Designing a minibinder against a Capnocytophaga TonB-dependent receptor

A phenylalanine lies on a strand of the target, a TonB-dependent receptor from Capnocytophaga, offering its aromatic ring in a site otherwise rich in arginine and lysine. A leucine and a valine extend this nonpolar patch. The starting binder is a helical protein of 94 residues that meets the site with its third and fourth helices. All structures and binding outcomes here are predicted by computation, and none comes from an assay.

Target sequence: MFVQCKDVNARERDACFYDFFSQYIKQSILKSPYKELEGEATLLFSVEKDGSVALVRCVASSLYIRKEVQRTMDQFPKLIPAQQWGKPVRYFYRCRIRLN

Starting binder sequence: RKIAELLLKAAKKVAKENPKLSSKYIDFVDRLKKALIKAIESSDDDDDDEDAIYDLFIKVLEDFLAENDDDDDELVFLFNFISIAFEAEIDDAS

Modelled complex:
């Protein structure tokens, strides 16, 4: 979970997370030297109990998008792990990203 | 204290509590249960390693997604339900 999302209620936390995650990925890819990155990617990833982010699966419309997604995920900062009754839990996210 | 048995118990509990699952959902749960039963029967080495059992859980997920070309939010929601139930079983066993 992003720090910016920790104050929202539980019903809105997933939506807040997806918005921030999408923006982060898009901004990271826009910094790529590959200026013609049009397409889409669907990411399945986890936020581990220690806050580390692990990419489980990426289905992308091109190899360049897949490569840039992998680079971004490898460098992803630790997040606040999901909580269940005050205990950190591993949580899986699926996110669709459209680039143009 | 077998980690694989705890995840299997969690998967069974989630399936029992949601009797009107979509067929896709039921298929994933069945695959997970079969993989865990196989792991329990084949070796004791992996049963005390939470990371190894989570890797098995992730592998079942990856294989299921590779065979189905869907990105169903309901399926990801199920994964999280099972994962949370698994953590509760671990806590109860400690």
């Amino acid at each position: 979970m992003f720090v910016q999302c920790k104050d929202v209620n539980a019903r809105e936390r997933d939506a807040c997370f997806y918005d921030f995650f999408s923006q982060y990925i898009k901004q990271s890819i826009l910094k790529s030297p590959y200026k013609e990155l049009e397409g889409e990617a669907t990411l399945l990833f986890s936020v581990e109990k220690d806050g580390s982010v692990a990419l489980v699966r990426c289905v992308a419309s091109s190899l360049y998008i897949r490569k840039e997604v992998q680079r971004t995920m490898d460098q992803f900062p630790k997040l606040i792990p999901a909580q269940q009754w005050g205990k950190p839990v591993r949580y899986f996210y699926r996110c669709r990203i459209r680039l143009n | 204290r077998k980690i694989a048995e705890l995840l299997l118990k969690a998967a069974k509990k989630v399936a029992k509590e949601n009797p009107k699952l979509s067929s896709k959902y039921i298929d994933f749960v069945d695959r997970l249960k079969k993989a865990l039963i196989k792991a329990i029967e084949s070796s004791d080495d992996d049963d005390d390693d939470e990371d190894a059992i989570y890797d098995l859980f992730i592998k079942v997920l990856e294989d299921f997604l590779a065979e189905n070309d869907d990105d169903d939010d309901e399926l990801v929601f199920l994964f999280n339900f099972i994962s949370i139930a698994f953590e509760a079983e671990i806590d109860d066993a400690s």

At the start, helix 3 lays I58, L61 and E62 against the patch formed by target L44, V56 and F92. Helix 4 contacts the strand running from target Y91 to R94, and acidic binder residues pair with target K49, K87, R94 and R96. Each variant is made from the best design so far, called the parent, and is judged against it.

V to L at position 76 is favored by the calculation. In helix 4, the valine touches only target R94, whereas the leucine also reaches target L44, F92 and Y93. A somewhat larger hydrophobic side chain probably buries this surface better. The variant becomes the parent.

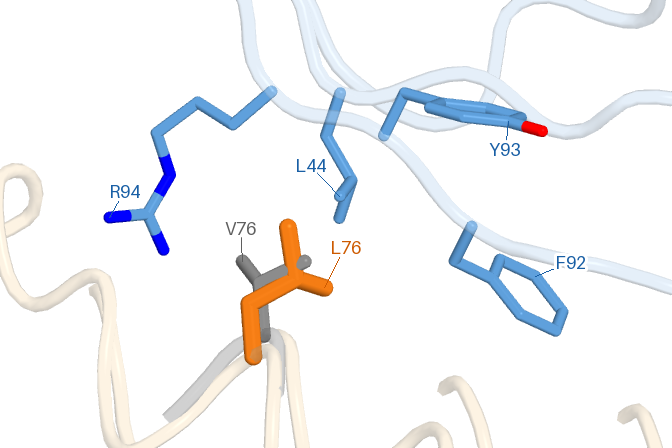
V to L at position 76, with the old side chain in gray, the new one in orange, and target L44, F92, Y93 and R94 in blue. These views use one predicted model apiece and draw its polar contacts as dashes; the description keeps to bonds found in a majority of the models.

A to H at position 88 leaves the prediction essentially unchanged. Although this position is on helix 4, neither alanine nor histidine makes lasting contact with the target, so the added ring appears to have nothing to work on. The parent keeps A88.

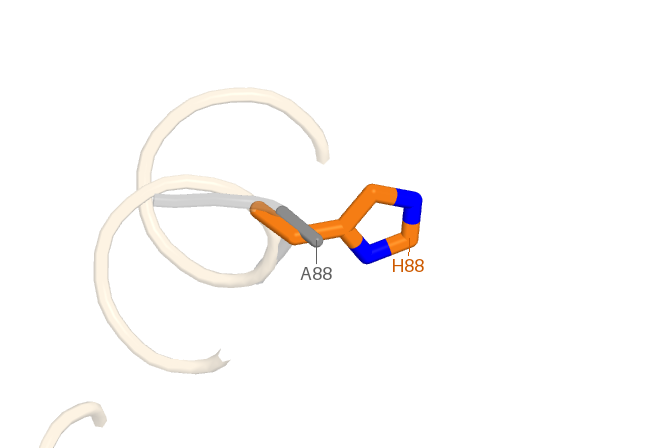
A to H at position 88, with no target residue near enough to draw.

With E to D at position 87, the design is about as likely to bind as the parent, by the model. This helix 4 glutamate rests against target K49 and forms a salt bridge with it. Aspartate, one methylene shorter, keeps the charge pair and gives up the packing at no evident cost. The mutation is not retained.

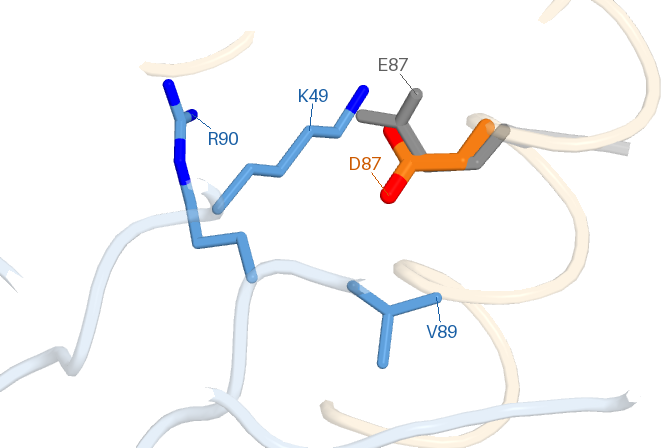
E to D at position 87, beside target K49, V89 and R90.

The calculation is indifferent to I to F at position 58, in helix 3. The parent's isoleucine lies against target F92, and the larger ring adds target V56, while binder I84 picks up target V89. However, binder L76 loses target L44, and the salt bridges from binder E50 and D73 to target K49 and R94 disappear. Gains and losses may cancel, and I58 stays.

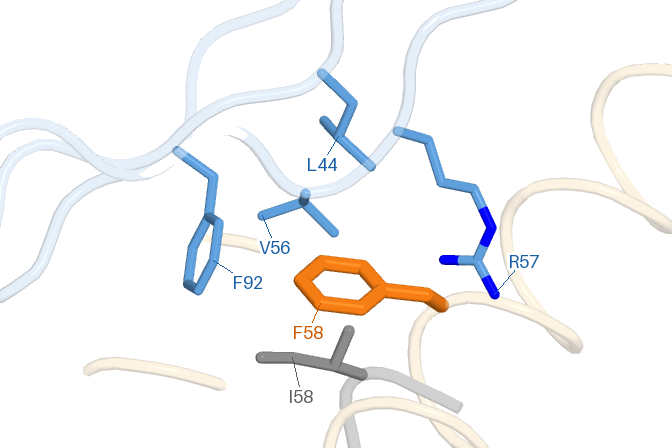
I to F at position 58, with target L44, V56, R57 and F92.

L to I at position 76 also comes out level with the parent. Isoleucine contacts only target R94, as valine did, and drops leucine's contacts with target L44, F92 and Y93. The contacts therefore do not explain the tie. The size and hydrophobicity that the two isomers share may matter more than exactly which neighbors they touch. Leucine is kept.

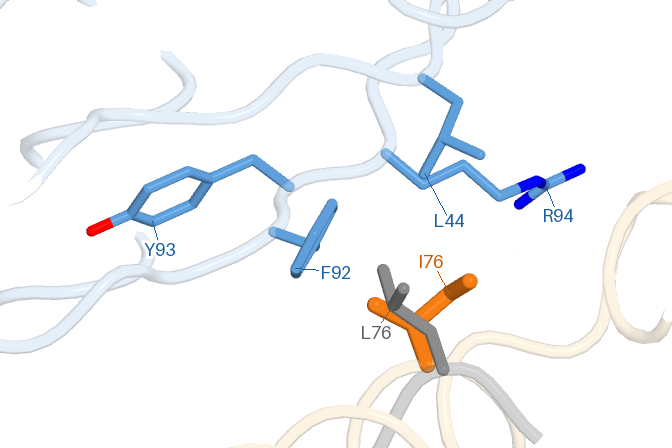
L to I at position 76, shown with target L44, F92, Y93 and R94.

Combining L to R at position 61 with D to E at position 91 makes the design far less likely to bind, by the model. In the parent, L61 on helix 3 grazes target L44, and D91 on helix 4 pairs with target K87. The variant cannot be placed reliably on the target, so its contacts are unknown. A positive charge beside a nonpolar patch seems more disruptive than a longer acid, but neither mutation is tested alone. Both are discarded.

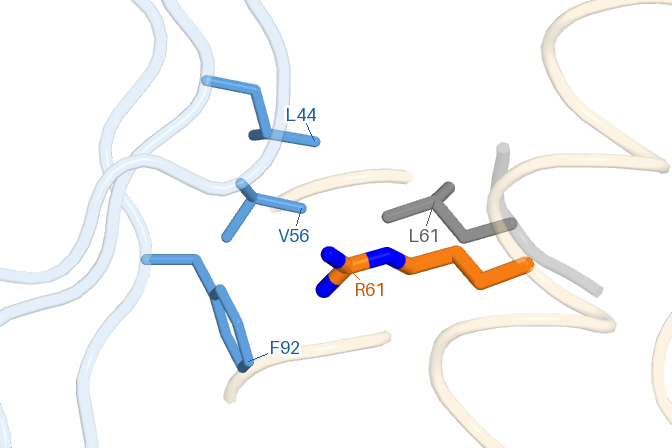
L to R at position 61, near target L44, V56 and F92.

L to E at position 76 is disfavored by the calculation. Glutamate stays against target R94 and forms a salt bridge with it, but the contacts with target L44, F92 and Y93 go, as does the bridge from binder E50 to target K49. Since isoleucine is tolerated while touching only that same arginine, the likelier problem is a carboxylate in partly nonpolar surroundings, where shedding water is costly. The parent stands.

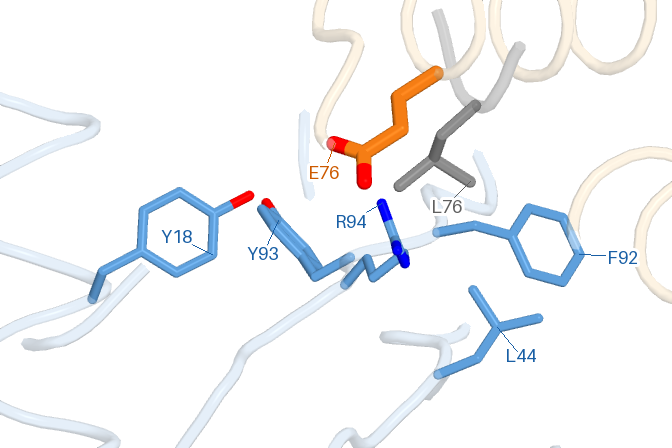
L to E at position 76, among target Y18, L44, F92, Y93 and R94.

E to M at position 87 is neither favored nor disfavored. Methionine cannot form glutamate's salt bridge, but it still lies along target K49 and also reaches target V89. Nonpolar contact apparently can stand in for the charge pair here. With no net gain, the parent keeps E87.

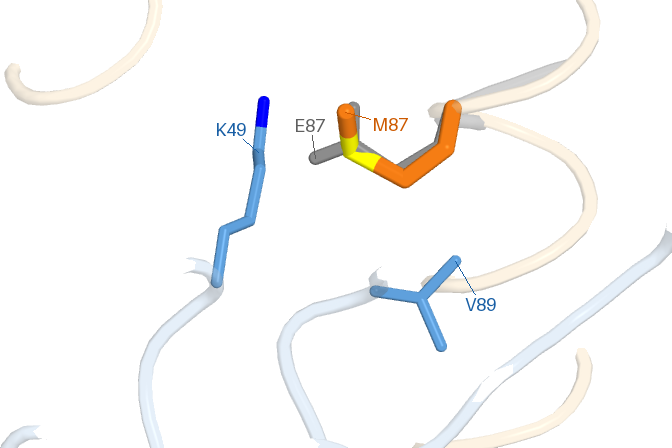
E to M at position 87, next to target K49 and V89.

By the model, E to K at position 87 makes binding less likely. The salt bridge with target K49 gives way to two positive charges close together, and their repulsion is a plausible cause, given that an uncharged methionine is tolerated. Elsewhere, binder L61 settles against target L44 and binder D73 loses its bridge to target R94. The variant is set aside.

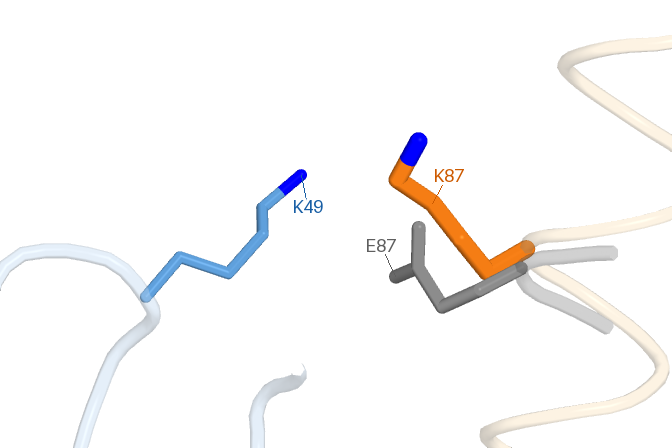
E to K at position 87, with target K49.

A variant carrying D to Q at position 72 and F to L at position 79, both in helix 4, is disfavored by the calculation. D72 has a backbone hydrogen bond with target R94, and glutamine both hydrogen bonds to that arginine and leans on it. Leucine at 79 touches target F92, as phenylalanine does, but binder L76 slips away from target L44. Looser hydrophobic packing may be responsible, though this pair cannot separate the two effects. Neither mutation is carried forward.

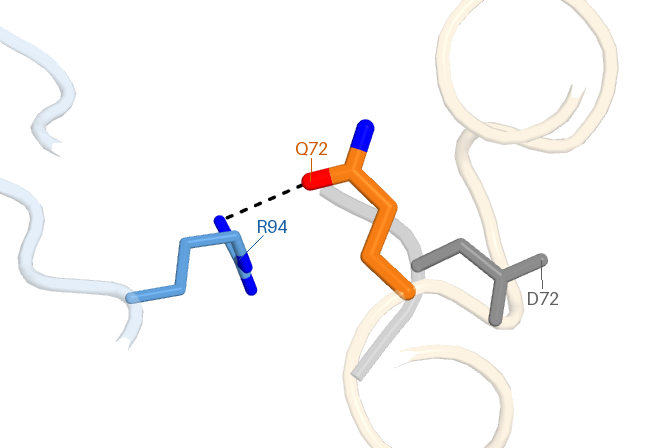
D to Q at position 72, alongside target R94.

N to S at position 80 is strongly disfavored. From helix 4, asparagine sits against target Y91 and F92 and hydrogen bonds to the backbone of the latter. With serine, the calculation finds no dependable arrangement of the complex. An amide suits the exposed backbone groups of a strand, and serine is probably too short to supply the same bond and packing. N80 remains.

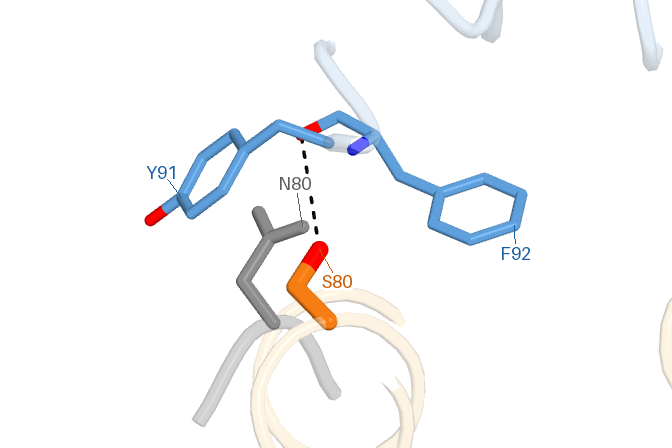
N to S at position 80, with target Y91 and F92.

Y to P at position 54, together with D to E at position 72, leaves the design much less likely to bind, by the model. The parent's Y54 covers target R90 and F92, and its D72 has the backbone hydrogen bond with target R94. The variant's placement is too uncertain to give contacts. Proline removes the aromatic ring and may distort helix 3, which makes it the stronger suspect, but the change at 72 could contribute. Both are dropped.

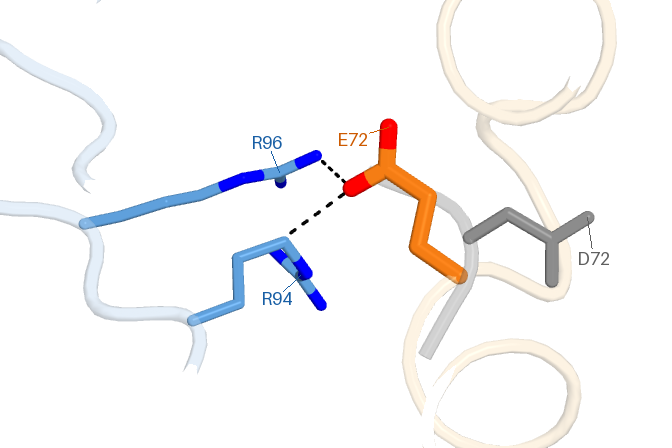
D to E at position 72, near target R94 and R96.

The calculation favors E to Q at position 87. Glutamine gives up the salt bridge with target K49 but still rests against it, adds packing with target V89 and R90, and hydrogen bonds to that arginine's backbone. Unlike a carboxylate, an amide can donate a hydrogen bond to a backbone carbonyl. This bond may be the difference, since aspartate, methionine and lysine all lack it here. The variant, with L76 and Q87, is the new parent.

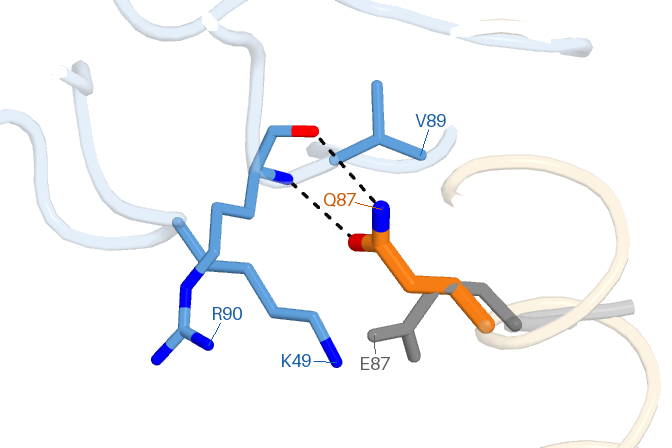
E to Q at position 87, shown with target K49, V89 and R90.

Pairing E to L at position 62 with A to D at position 66 makes the design more likely to bind, by the model. Both lie in helix 3. Where glutamate only brushes target V56 and R57, leucine packs against them, and where alanine has no stable partner, aspartate forms a salt bridge with target R57. A backbone hydrogen bond between binder D70 and target R94 is lost. The pair seems to suit both parts of an arginine, its hydrocarbon stem and its charged tip, although neither mutation can be credited alone. Both pass into the parent.

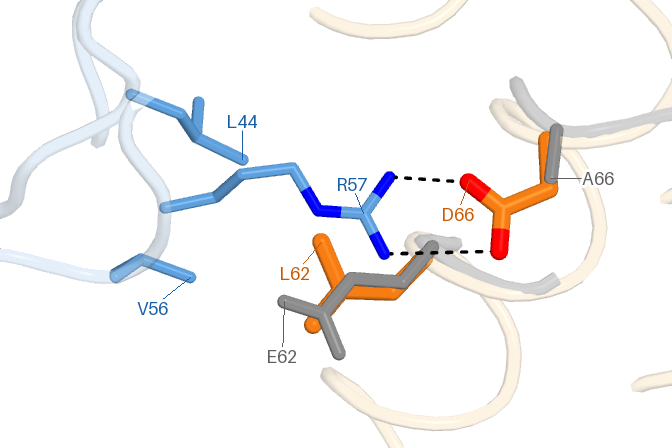
E to L at position 62 and A to D at position 66, with target L44, V56 and R57.

I to M at position 90 makes no appreciable difference to the prediction. Neither side chain at this helix 4 position holds a contact with the target, so the exchange presumably leaves the interface alone. The binder keeps I90.

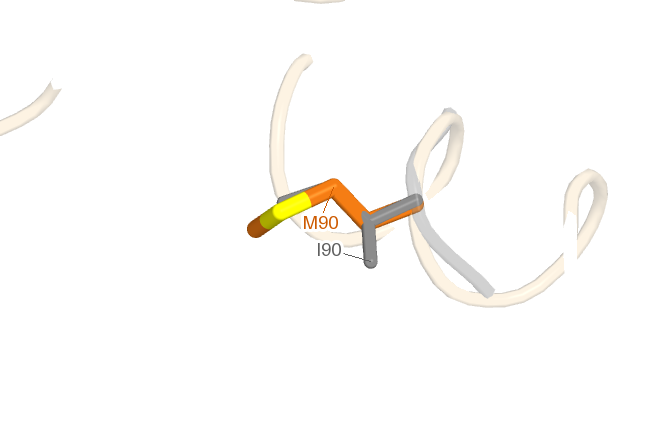
I to M at position 90, where no target residue is within drawing range.

With K to N at position 20 and K to I at position 33, binding is about as likely as before, by the model. The former is in a loop and the latter in helix 2, and neither engages the target before or after. Binder D70 regains its backbone hydrogen bond with target R94, without evident benefit. The parent is unchanged.

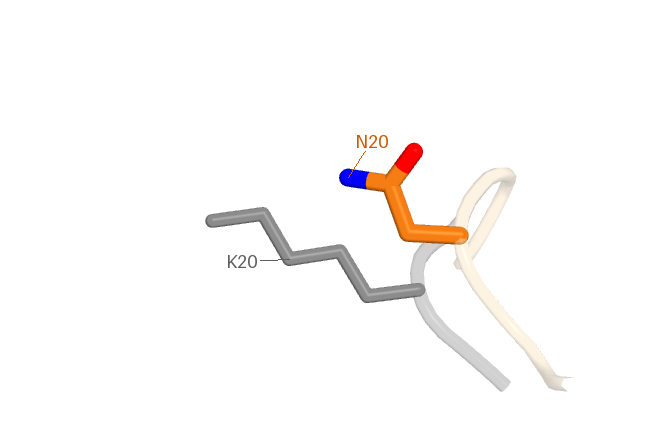
K to N at position 20, with no target residue close enough to show.

F to L at position 79, now on its own, is heavily disfavored by the calculation. Either residue contacts target F92, but with leucine, binder L76 loses target L44 and Y93. The larger ring probably supports the packing of its neighbor one helical turn away. This suggests that the same mutation hurt the earlier pair with Q72, though the parent was different then. F79 is retained.

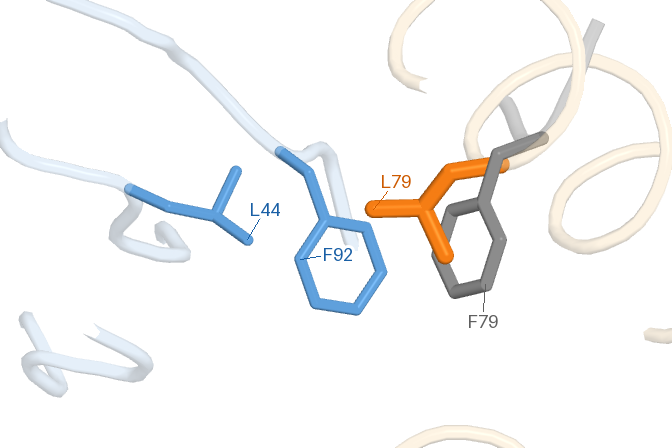
F to L at position 79, beside target L44 and F92.

The best design overall carries V to L at position 76, E to Q at position 87, E to L at position 62 and A to D at position 66. By the model, it is far more likely to bind than the starting design, and its interface is predicted with confidence.

Final binder sequence: RKIAELLLKAAKKVAKENPKLSSKYIDFVDRLKKALIKAIESSDDDDDDEDAIYDLFIKVLLDFLDENDDDDDELLFLFNFISIAFQAEIDDAS

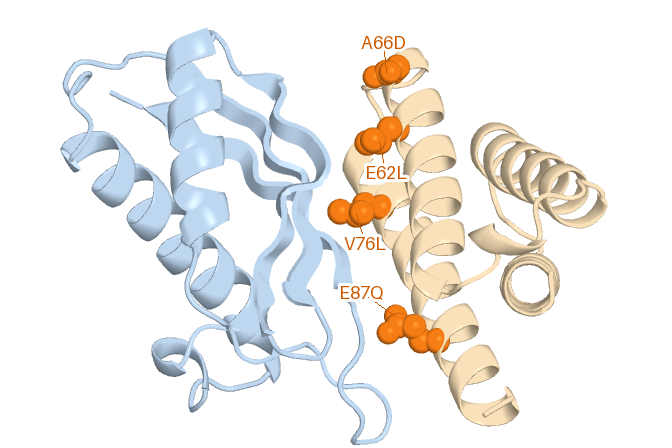
The whole final complex, with the target in pale blue, the binder in pale orange, and side chains that differ from the start as orange spheres.

The predictions favor a binder that surrounds target F92 with hydrophobic side chains, here Y54, I58, L76 and F79. Position 76 does best with leucine or isoleucine, position 79 prefers phenylalanine to leucine, and position 58 accepts isoleucine or phenylalanine. They also favor amides that reach the target's backbone, with binder N80 bonding to target F92 and binder Q87 to target R90. Around this center, binder L62 and D66 are favored together against target V56 and R57, and binder D51, D73 and D91 pair with target R90, R94 and K87.

The predictions argue against an acid at binder position 76, a positive charge at 87, and shortening N80 to serine. Arginine at 61 and proline at 54 are also suspect, though each appears only alongside another mutation. The changes tried away from the interface bring no predicted gain. Although the site is rich in positive charge, a salt bridge is not always the favored contact: at positions 76 and 87, the calculation prefers an uncharged side chain that fits the local surface.